Reshaping a nanobody against CutA

The target is the divalent-cation tolerance protein CutA from Burkholderiaceae.

Target sequence: MKPTAYLVITTVPDEERAQHLALMAVERGFAACAQVQSPCQSFYWWDDKVQQDQEFPVHLKTNADKLAVLEEFIKNHHPYDVPQIVAIAIDHLENQYGNWLNEELKKH

Starting nanobody, numbered sequentially rather than by an antibody scheme: QVQLQESGGGLVQPGGSLRLSCAASGSTFRISEMGWYRQAPGKQRELVAAIFSSGITNYADSVKGRFTISRDNAKNTVYLQMNSLKPEDTAVYYCTADLRGTLDEYWGQGTQVTVSS

Co-folded model of the target and the binder:
């Protein structure tokens, strides 16, 4: 079975951008809902050193029809050249919630 | 910044067609997403169609199959071909442009589309 819904995860460097990205994604109908998470500490190699930065995760729920446009939206509005954009297939949605998710994405 | 100029609105009978154009000028090299919103009296504005510089598009369900968005990246111009128009499509149509890497968006002044017999 092909996945019908996705949790998309990105991280941005500040809370204002996280909130604005989440708002825009929902307003434009690219995501049915979005949650700005508590800040996290990100660790990664850059310039031959392990960096440590505070980032704000944004969790966005969408379906297969909107996944490509949501990823393109995040990529184009993200301050990084190669942002983290990870999509996790949702194995199961409770029926009423799943119906709501798909209807919200059709409306917008 | 960026200035947006819409054209092509007007009065049309149900079942008719219109083609909207929107030209962007100014600091246009970072424009990534362009689109069309509409707002009918007493309603919230809604996204009608969007197109990214990559060519990826998105349409509101209410216009799918009837409207086609396209863009000419060299001219920084976006078009909306509206076919099979219905009275429900009556609204002010706004052109928008978003800048890459930011959440800044620019809006035109709007063009009236009226679908009426």
């Amino acid at each position: 079975m092909k996945p019908t819904a996705y949790l998309v995860i990105t991280t941005v460097p500040d809370e204002e951008r996280a909130q604005h990205l989440a708002l825009m994604a929902v307003e434009r109908g690219f995501a049915a809902c979005a949650q700005v998470q508590s800040p996290c500490q990100s660790f990664y190699w850059w310039d031959d050193k392990v960096q440590q930065d505070q980032e704000f995760p944004v969790h966005l729920k969408t379906n297969a029809d909107k996944l490509a446009v949501l990823e393109e939206f995040i990529k184009n509005h993200h301050p990084y050249d190669v942002p983290q954009i990870v999509a996790i297939a949702i194995d199961h949605l409770e029926n009423q919630y799943g119906n709501w998710l798909n209807e919200e994405l059709k409306k917008h | 910044q960026v200035q947006l100029q819409e054209s092509g609105g007007g009065l049309v009978q149900p079942g008719g067609s219109l083609r909207l154009s929107c030209a962007a000028s100014g600091s246009t090299f970072r424009i990534s997403e362009m689109g069309w919103y509409r707002q009918a009296p007493g309603k919230q504005r809604e996204l009608v169609a969007a197109i990214f510089s990559s060519g990826i598009t998105n349409y509101a369900d209410s216009v799918k199959g009837r409207f086609t968005i396209s863009r000419d990246n060299a001219k920084n111009t976006v078009y909306l071909q509206m076919n099979s128009l219905k009275p429900e499509d009556t609204a002010v149509y706004y052109c928008t442009a978003d800048l890459r890497g930011t959440l800044d968006e620019y809006w035109g002044q709007g063009t009236q589309v009226t679908v009426s017999s």

Every structure and outcome here is computed, and none comes from a measurement.

Which way does affinity move with Phe52Leu, Ser54Ala and Arg100Ala, taking the starting nanobody as the reference? Prediction: sharply downward. In the reference, CDR2's Phe52 rests on the target's Val69, Glu72, Phe73 and Asn76, Ser54 hydrogen-bonds to Glu72, and CDR3's Arg100 grazes Asn76. All three side chains shrink, and the variant finds no dependable placement, so we cannot tell which change matters. The reference stays.

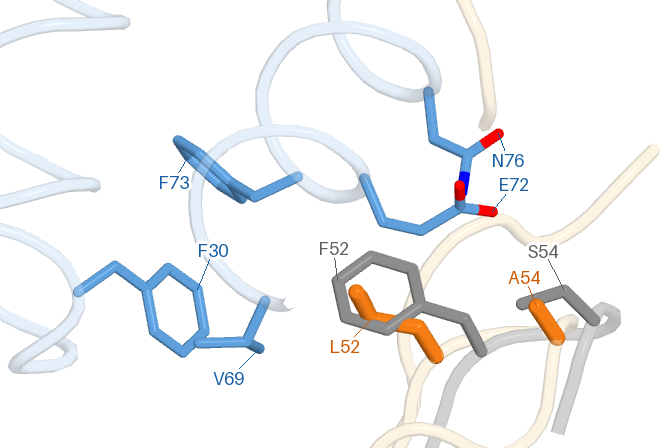
Phe52Leu and Ser54Ala near target Val69, Glu72 and Phe73, with old side chains gray, new ones orange and target residues blue. Throughout, dashed lines are the polar contacts of just the one model drawn; a bond that most other predictions lack is treated as absent in the text.

True or false: Ile56Leu, Asn58Asp and Arg100Lys would favor binding over the reference. Prediction: true. In CDR2, Leu56 keeps isoleucine's contacts with the target's Val69 and Glu72 and also reaches Ala68. Asp58 turns a hydrogen bond with the target's Lys66 into a salt bridge, while Lys100 only brushes the surface. Phe52 trades contact with target Asn76 for Phe30. Added packing and charge pairing are both plausible contributors, and this design becomes the reference.

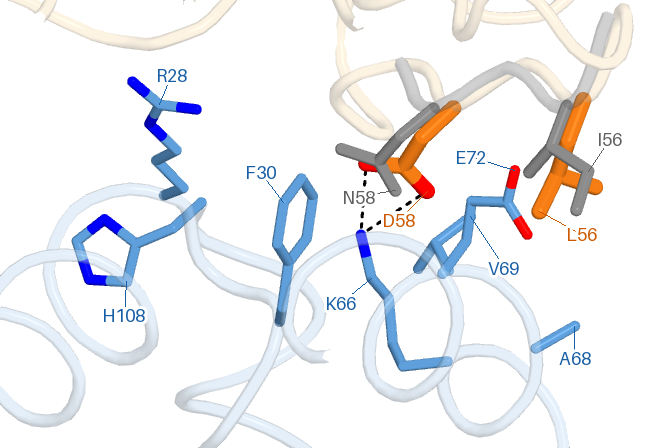
Asn58Asp and Ile56Leu beside target Lys66, Ala68, Val69 and Glu72.

Is the design with Ser32His, Glu33Asn and Thr102Leu a stronger binder than the reference? Prediction: no, far weaker. CDR1's Ser32 lies against the target's Asn76, and Glu33 forms a salt bridge with Arg28 and a hydrogen bond with His77. CDR3's Thr102 has a backbone hydrogen bond to that same histidine. The variant's position is uncertain, but a shorter, neutral asparagine cannot make the salt bridge, which may contribute. The changes are dropped.

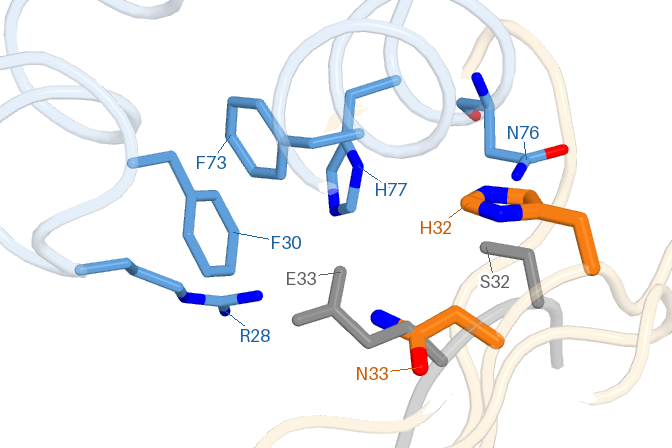
Ser32His and Glu33Asn near target Arg28, Asn76 and His77.

Where do Ser54Arg, Leu56Phe and Gly101Tyr take affinity? Prediction: a long way down. CDR3's Gly101 bonds backbone to backbone with the target's Asn76, a close approach that may leave little room for a ring. Positions 54 and 56 also grow, both beside the target's Glu72. Crowding is a reasonable guess, though there is no trustworthy complex to confirm it. The reference holds.

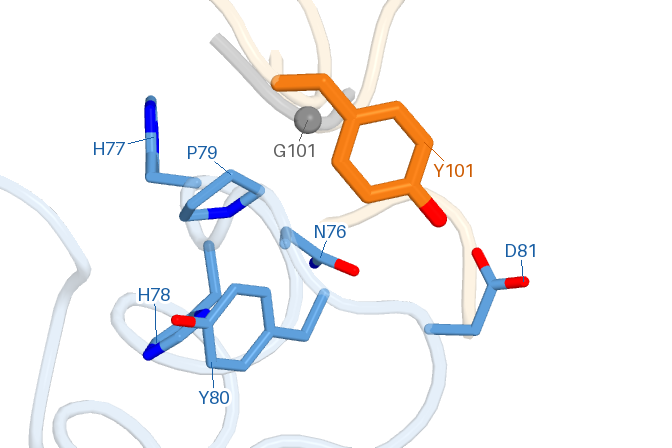
Gly101Tyr, laid onto the earlier design's pose, near target Asn76, His77 and Pro79.

True or false: Asp58Gln, Leu103Asn and Glu105Gly would improve binding. Prediction: false; they would strongly disfavor it. The reference's Asp58 and Glu105 pair with the target's Lys66 and Arg28, and CDR3's Leu103 sits on a patch formed by Arg17, His20, Leu21, Met24 and His77. This design removes both charges and offers a polar amide to a partly greasy surface. It never settles convincingly on the target and is set aside.

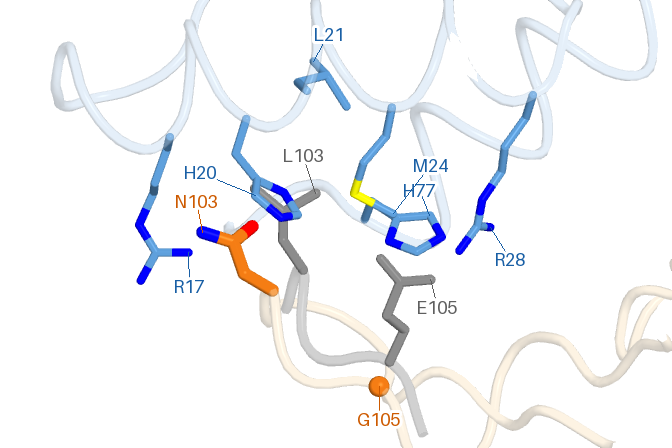
Leu103Asn and Glu105Gly by target Leu21, Met24, Arg28 and His77.

Do Glu33Met, Asp58Tyr and Lys100Trp make a stronger binder? Prediction: no, a weaker one. Met33 merely skims the target's Arg28, where glutamate formed a salt bridge. Tyr58 lies against target Phe30, Lys66 and Val69 and hydrogen-bonds to the backbone of His108, but gives up the charge pairing with Lys66. Trp100 leans on target Asn76, and Thr102 loses its bond to His77. The new contacts apparently do not repay the lost ones, and we keep the reference.

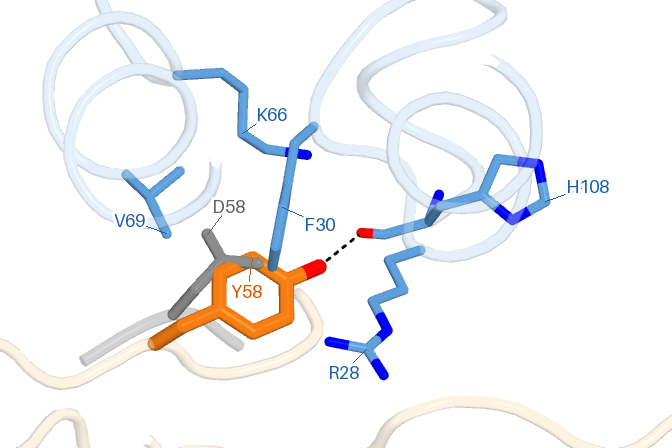
Asp58Tyr among target Phe30, Lys66, Val69 and His108.

In which direction do Arg30Lys, Leu99Val and Leu103Phe move affinity? Prediction: upward. Phe103 meets the same target residues as leucine did: Arg17, His20, Leu21, Met24 and His77. A broad aromatic ring may cover them more fully. Neither Lys30 in CDR1 nor Val99 in CDR3 has a lasting target contact, and framework Leu47 slips off the target's Arg28 and Phe30. The ring is the likeliest contributor, though it is not tested alone. All three changes enter the reference.

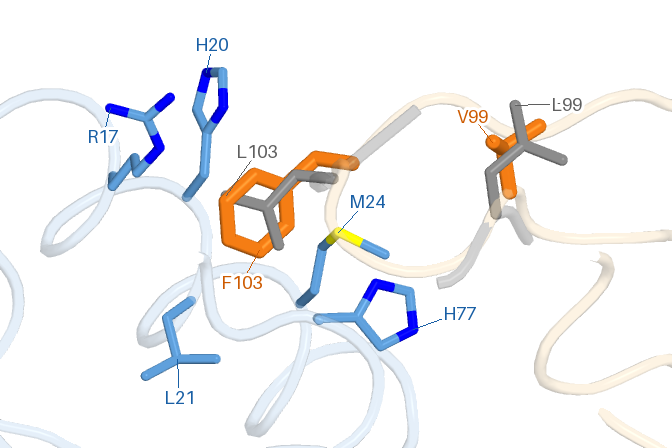
Leu103Phe and Leu99Val with target Arg17, His20, Leu21, Met24 and His77.

True or false: Ser32Asn, Leu56Gln and Lys100Gln would help binding. Prediction: false; they would hurt it badly. Leu56 covers the target's Ala68 and Val69, whose hydrocarbon side chains offer glutamine's amide no partner. The other changes disturb the neighbors of target Asn76, which Ser32 touches and Lys100 now hydrogen-bonds. With no reliable arrangement for the variant, either site could be responsible. Nothing is carried forward.

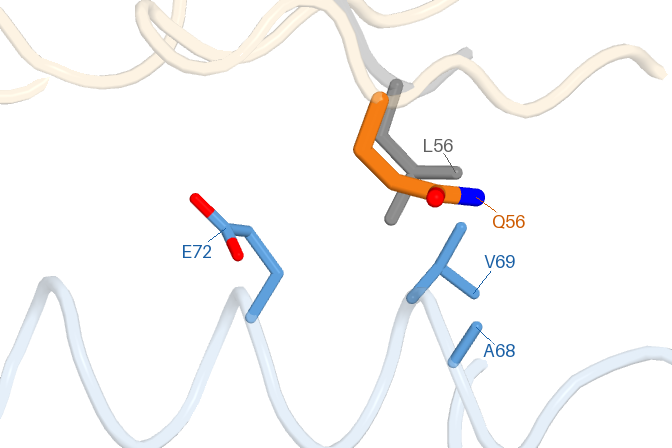
Leu56Gln against target Ala68, Val69 and Glu72.

Does the design with Ser32Thr, Phe52Ile and Thr102Ser bind more strongly than the reference? Prediction: no, much more weakly. These changes look mild, yet the binding geometry becomes uncertain. Phe52 spans the target's Phe30, Val69, Glu72 and Phe73, and isoleucine, which branches right beside the backbone, may fit there poorly. The methyl group added by target Asn76 and the one removed by His77 could also matter. The reference is unchanged.

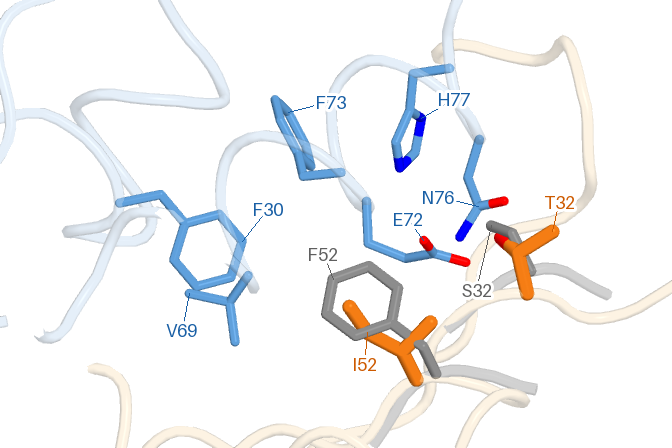
Phe52Ile and Ser32Thr near target Phe30, Val69, Phe73 and Asn76.

What happens to affinity with Phe52Arg, Asp58Gln and Thr102Tyr? Prediction: it falls steeply. Arg52 gains a salt bridge with the target's Glu72 but leaves Phe30, Val69 and Phe73. Gln58 makes no sustained contact, so the pairing with target Lys66 goes too. Tyr102 finds target Arg17 and His20, while Glu33 and Ser54 lose their hydrogen bonds to His77 and Glu72. A new salt bridge seems a poor trade for so much of the existing fit, and the design is dropped.

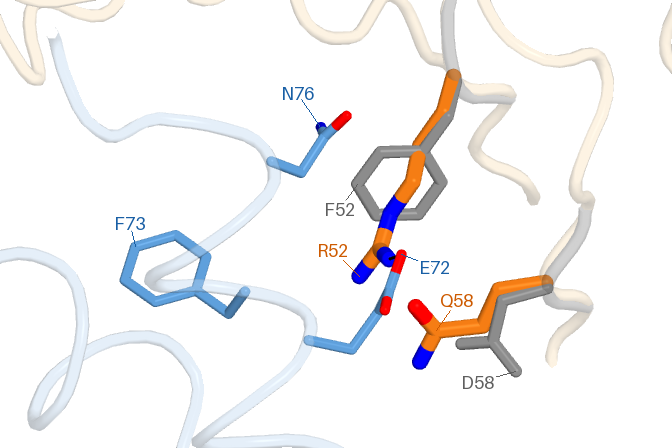
Phe52Arg and Asp58Gln near target Glu72, Phe73 and Asn76, with the old binder laid onto the new pose.

True or false: Leu56Ile, Asp58Asn and Phe103Leu would favor binding. Prediction: false; they would disfavor it. Each restores a starting residue. Ile56 no longer reaches the target's Ala68, Asn58 offers Lys66 only a hydrogen bond, and Leu103 meets the same patch with a smaller side chain. Glu33 and Thr102 also lose their bonds to target His77. This supports Leu56, Asp58 and Phe103 as a group, without separating them, and they stay.

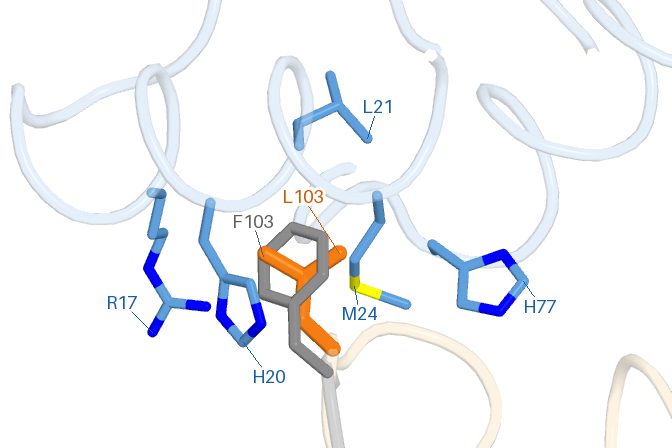
Phe103Leu over target His20, Leu21, Met24 and His77.

Is the binder stronger with Asp98Gly, Gly101Glu and Phe103Arg? Prediction: no, far weaker. CDR3's Asp98 forms a salt bridge with the target's Arg28 and a hydrogen bond with His77, and glycine has no side chain to do either. Glu101 adds bulk at the backbone contact with target Asn76, while Arg103 brings positive charge toward Leu21, Met24 and Arg17. Any of these could explain why no credible complex emerges. The reference stands.

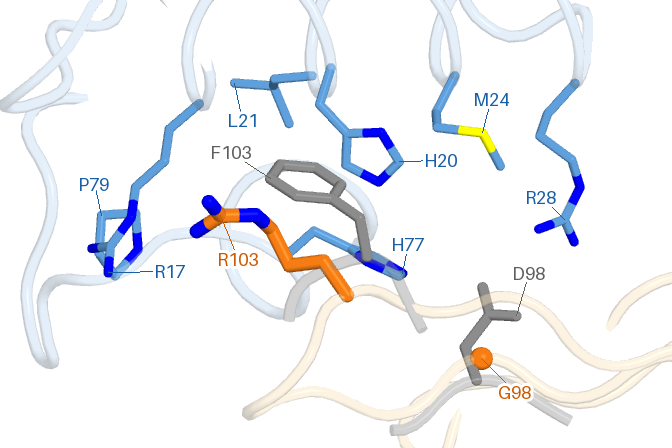
Phe103Arg and Asp98Gly near target Arg17, Met24, Arg28 and His77.

Which way do Ser32Arg, Ser54Asn and Asp98Tyr shift affinity? Prediction: downward. Arg32 still touches the target's Asn76, and Asn54 preserves the hydrogen bond to Glu72. Tyr98 lies against target Met24, Arg28 and His77, but without aspartate's salt bridge or hydrogen bond. Lys100 also lets go of target Asn76, and Phe103 of Arg17. Position 98 probably gains more from charge than from bulk, and we leave these changes behind.

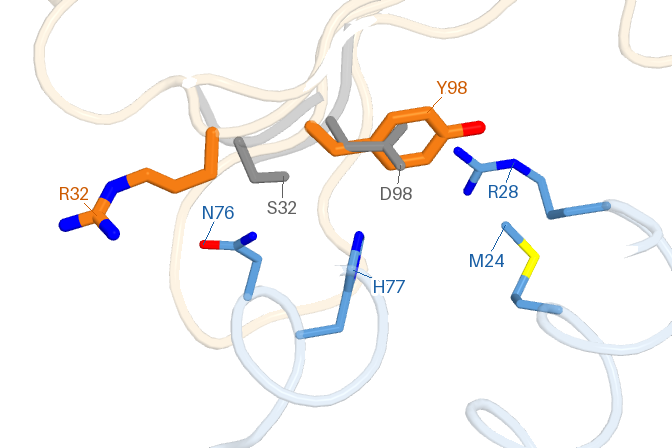
Asp98Tyr and Ser32Arg beside target Met24, Arg28, Asn76 and His77.

True or false: Ser54Thr, Leu56Thr and Gly101Arg would strengthen binding. Prediction: false; they would weaken it greatly. Thr54 keeps a hydroxyl, but Thr56 offers less hydrocarbon to the target's Ala68 and Val69, and Arg101 puts a long side chain where the backbone meets Asn76. As with tyrosine and glutamate at 101, the nanobody's placement is doubtful. That suggests glycine matters, although it is never replaced alone. The reference remains.

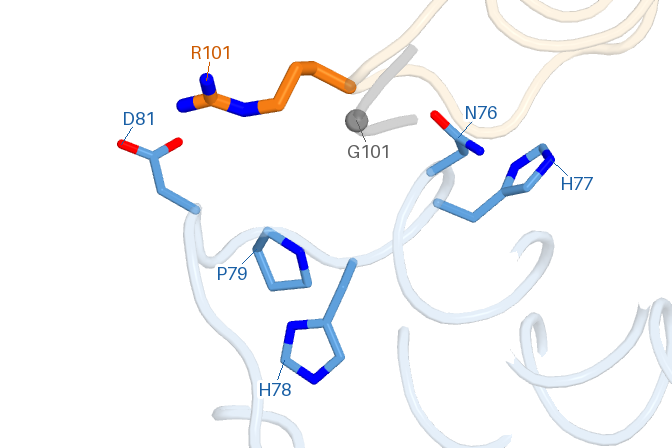
Gly101Arg, laid onto the earlier design's pose, near target Asn76, His77 and Pro79.

Do Phe52Tyr, Leu56Ile and Phe103Asn give a tighter binder? Prediction: no, a much weaker one. The variant has no well-defined seat on the target. Tyr52 adds a hydroxyl near the target's Phe30, Val69 and Phe73, and Asn103 withdraws the ring from Leu21 and Met24. Ile56 has appeared in well-defined complexes, so the two more polar residues are the likelier causes. None of the changes is kept.

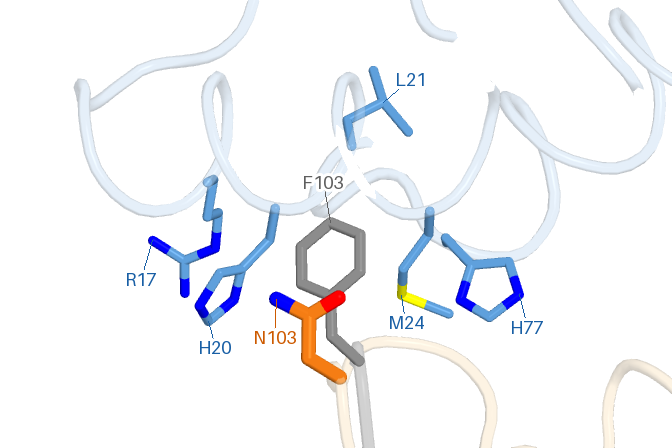
Phe103Asn, laid onto the earlier design's pose, by target His20, Leu21 and Met24.

How does affinity respond to Phe29Ser, Phe52Leu and Gly55Thr? Prediction: it rises. Leu52 retains contact with the target's Phe30, Val69, Glu72 and Phe73 and adds a backbone hydrogen bond to Asn76. Glu33 also bonds to that asparagine and Ser53 settles against target Glu72, while Ser54 and Lys100 lose their hydrogen bonds. Ser29 in CDR1 and Thr55 in CDR2 make no persistent contact but might alter loop shape. Phe52Leu was also in the first design, which fared badly, so its effect seems to depend on the accompanying residues. This is the new reference.

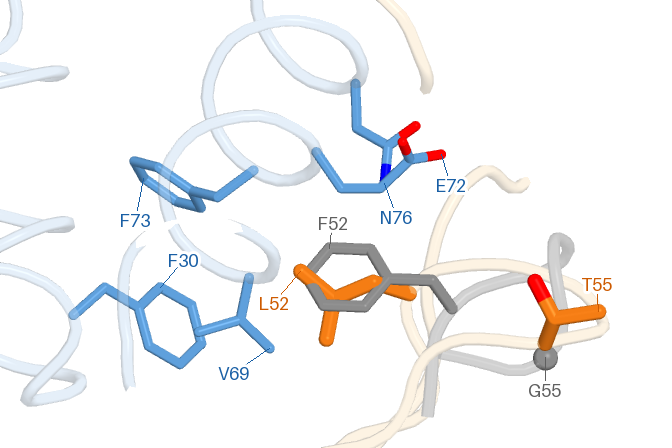
Phe52Leu and Gly55Thr near target Phe30, Val69, Glu72, Phe73 and Asn76.

True or false: Glu33Gln, Leu52Trp and Asp98Gln would favor binding. Prediction: false; they would heavily disfavor it. The glutamines can still hydrogen-bond, but neither can form a salt bridge with the target's Arg28. Tryptophan, meanwhile, needs much more room than leucine beside target Val69 and Phe73. The complex is too uncertain to distinguish lost charge from crowding, and the reference is retained.

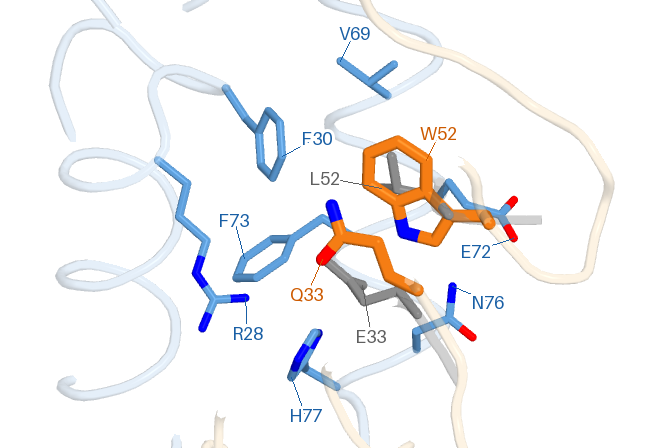
Leu52Trp and Glu33Gln among target Arg28, Phe30, Phe73 and His77.

Is the design with Glu33Ile, Ser54Ala and Phe103Leu stronger than the reference? Prediction: no, weaker. Ile33 touches the target's Phe73 and Asn76 but forfeits the salt bridge with Arg28 and the hydrogen bonds to Asn76 and His77. Leu52 loses its backbone bond as well. Position 54 has no stable contact either way, and Leu103 meets the same residues as the ring did. The lost polar network is the most visible explanation, and the changes are discarded.

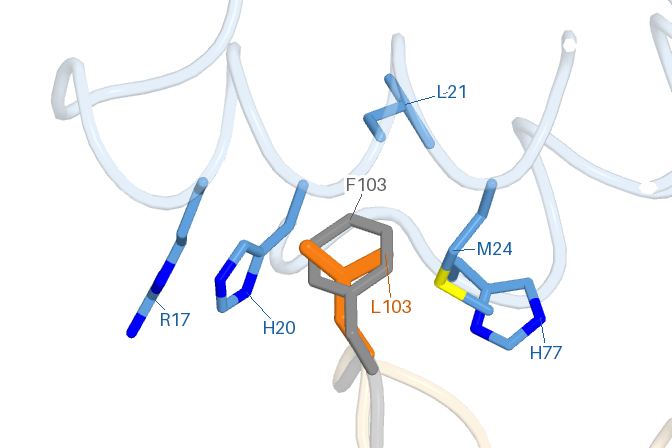
Phe103Leu against target Arg17, His20, Leu21, Met24 and His77.

The best design overall is therefore the one that introduces Phe29Ser, Phe52Leu and Gly55Thr, on top of Arg30Lys, Ile56Leu, Asn58Asp, Leu99Val, Arg100Lys and Leu103Phe. It is predicted to bind far better than the start, with moderate confidence in its modelled interface.

Final sequence: QVQLQESGGGLVQPGGSLRLSCAASGSTSKISEMGWYRQAPGKQRELVAAILSSTLTDYADSVKGRFTISRDNAKNTVYLQMNSLKPEDTAVYYCTADVKGTFDEYWGQGTQVTVSS

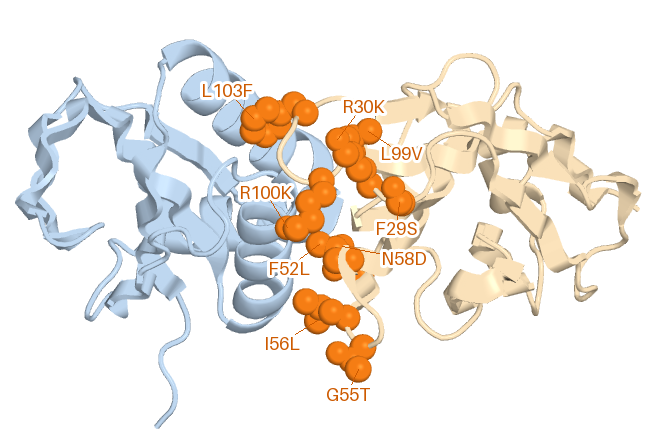
The whole final complex, with the target pale blue, the binder pale orange and side chains that differ from the start as orange spheres.

So what does CutA want from a binder? The predictions favor acidic side chains facing its positive charges: Glu33, Asp98 and Glu105 around the target's Arg28, which framework Tyr37 also hydrogen-bonds, and Asp58 opposite Lys66. They favor nonpolar side chains on its helices, with Leu52 and Leu56 covering the surface around target Ala68, Val69 and Phe73, and Phe103 over Leu21 and Met24. They also favor keeping Gly101 and Thr102, which make backbone hydrogen bonds with target Asn76 and His77.

Because the changes come in groups, these preferences are inferences. The computed outcomes argue against neutralizing the binder's interface acids, even in exchange for more packing, against polar or charged residues at 52, 56 or 103, and against a bulky side chain at 101.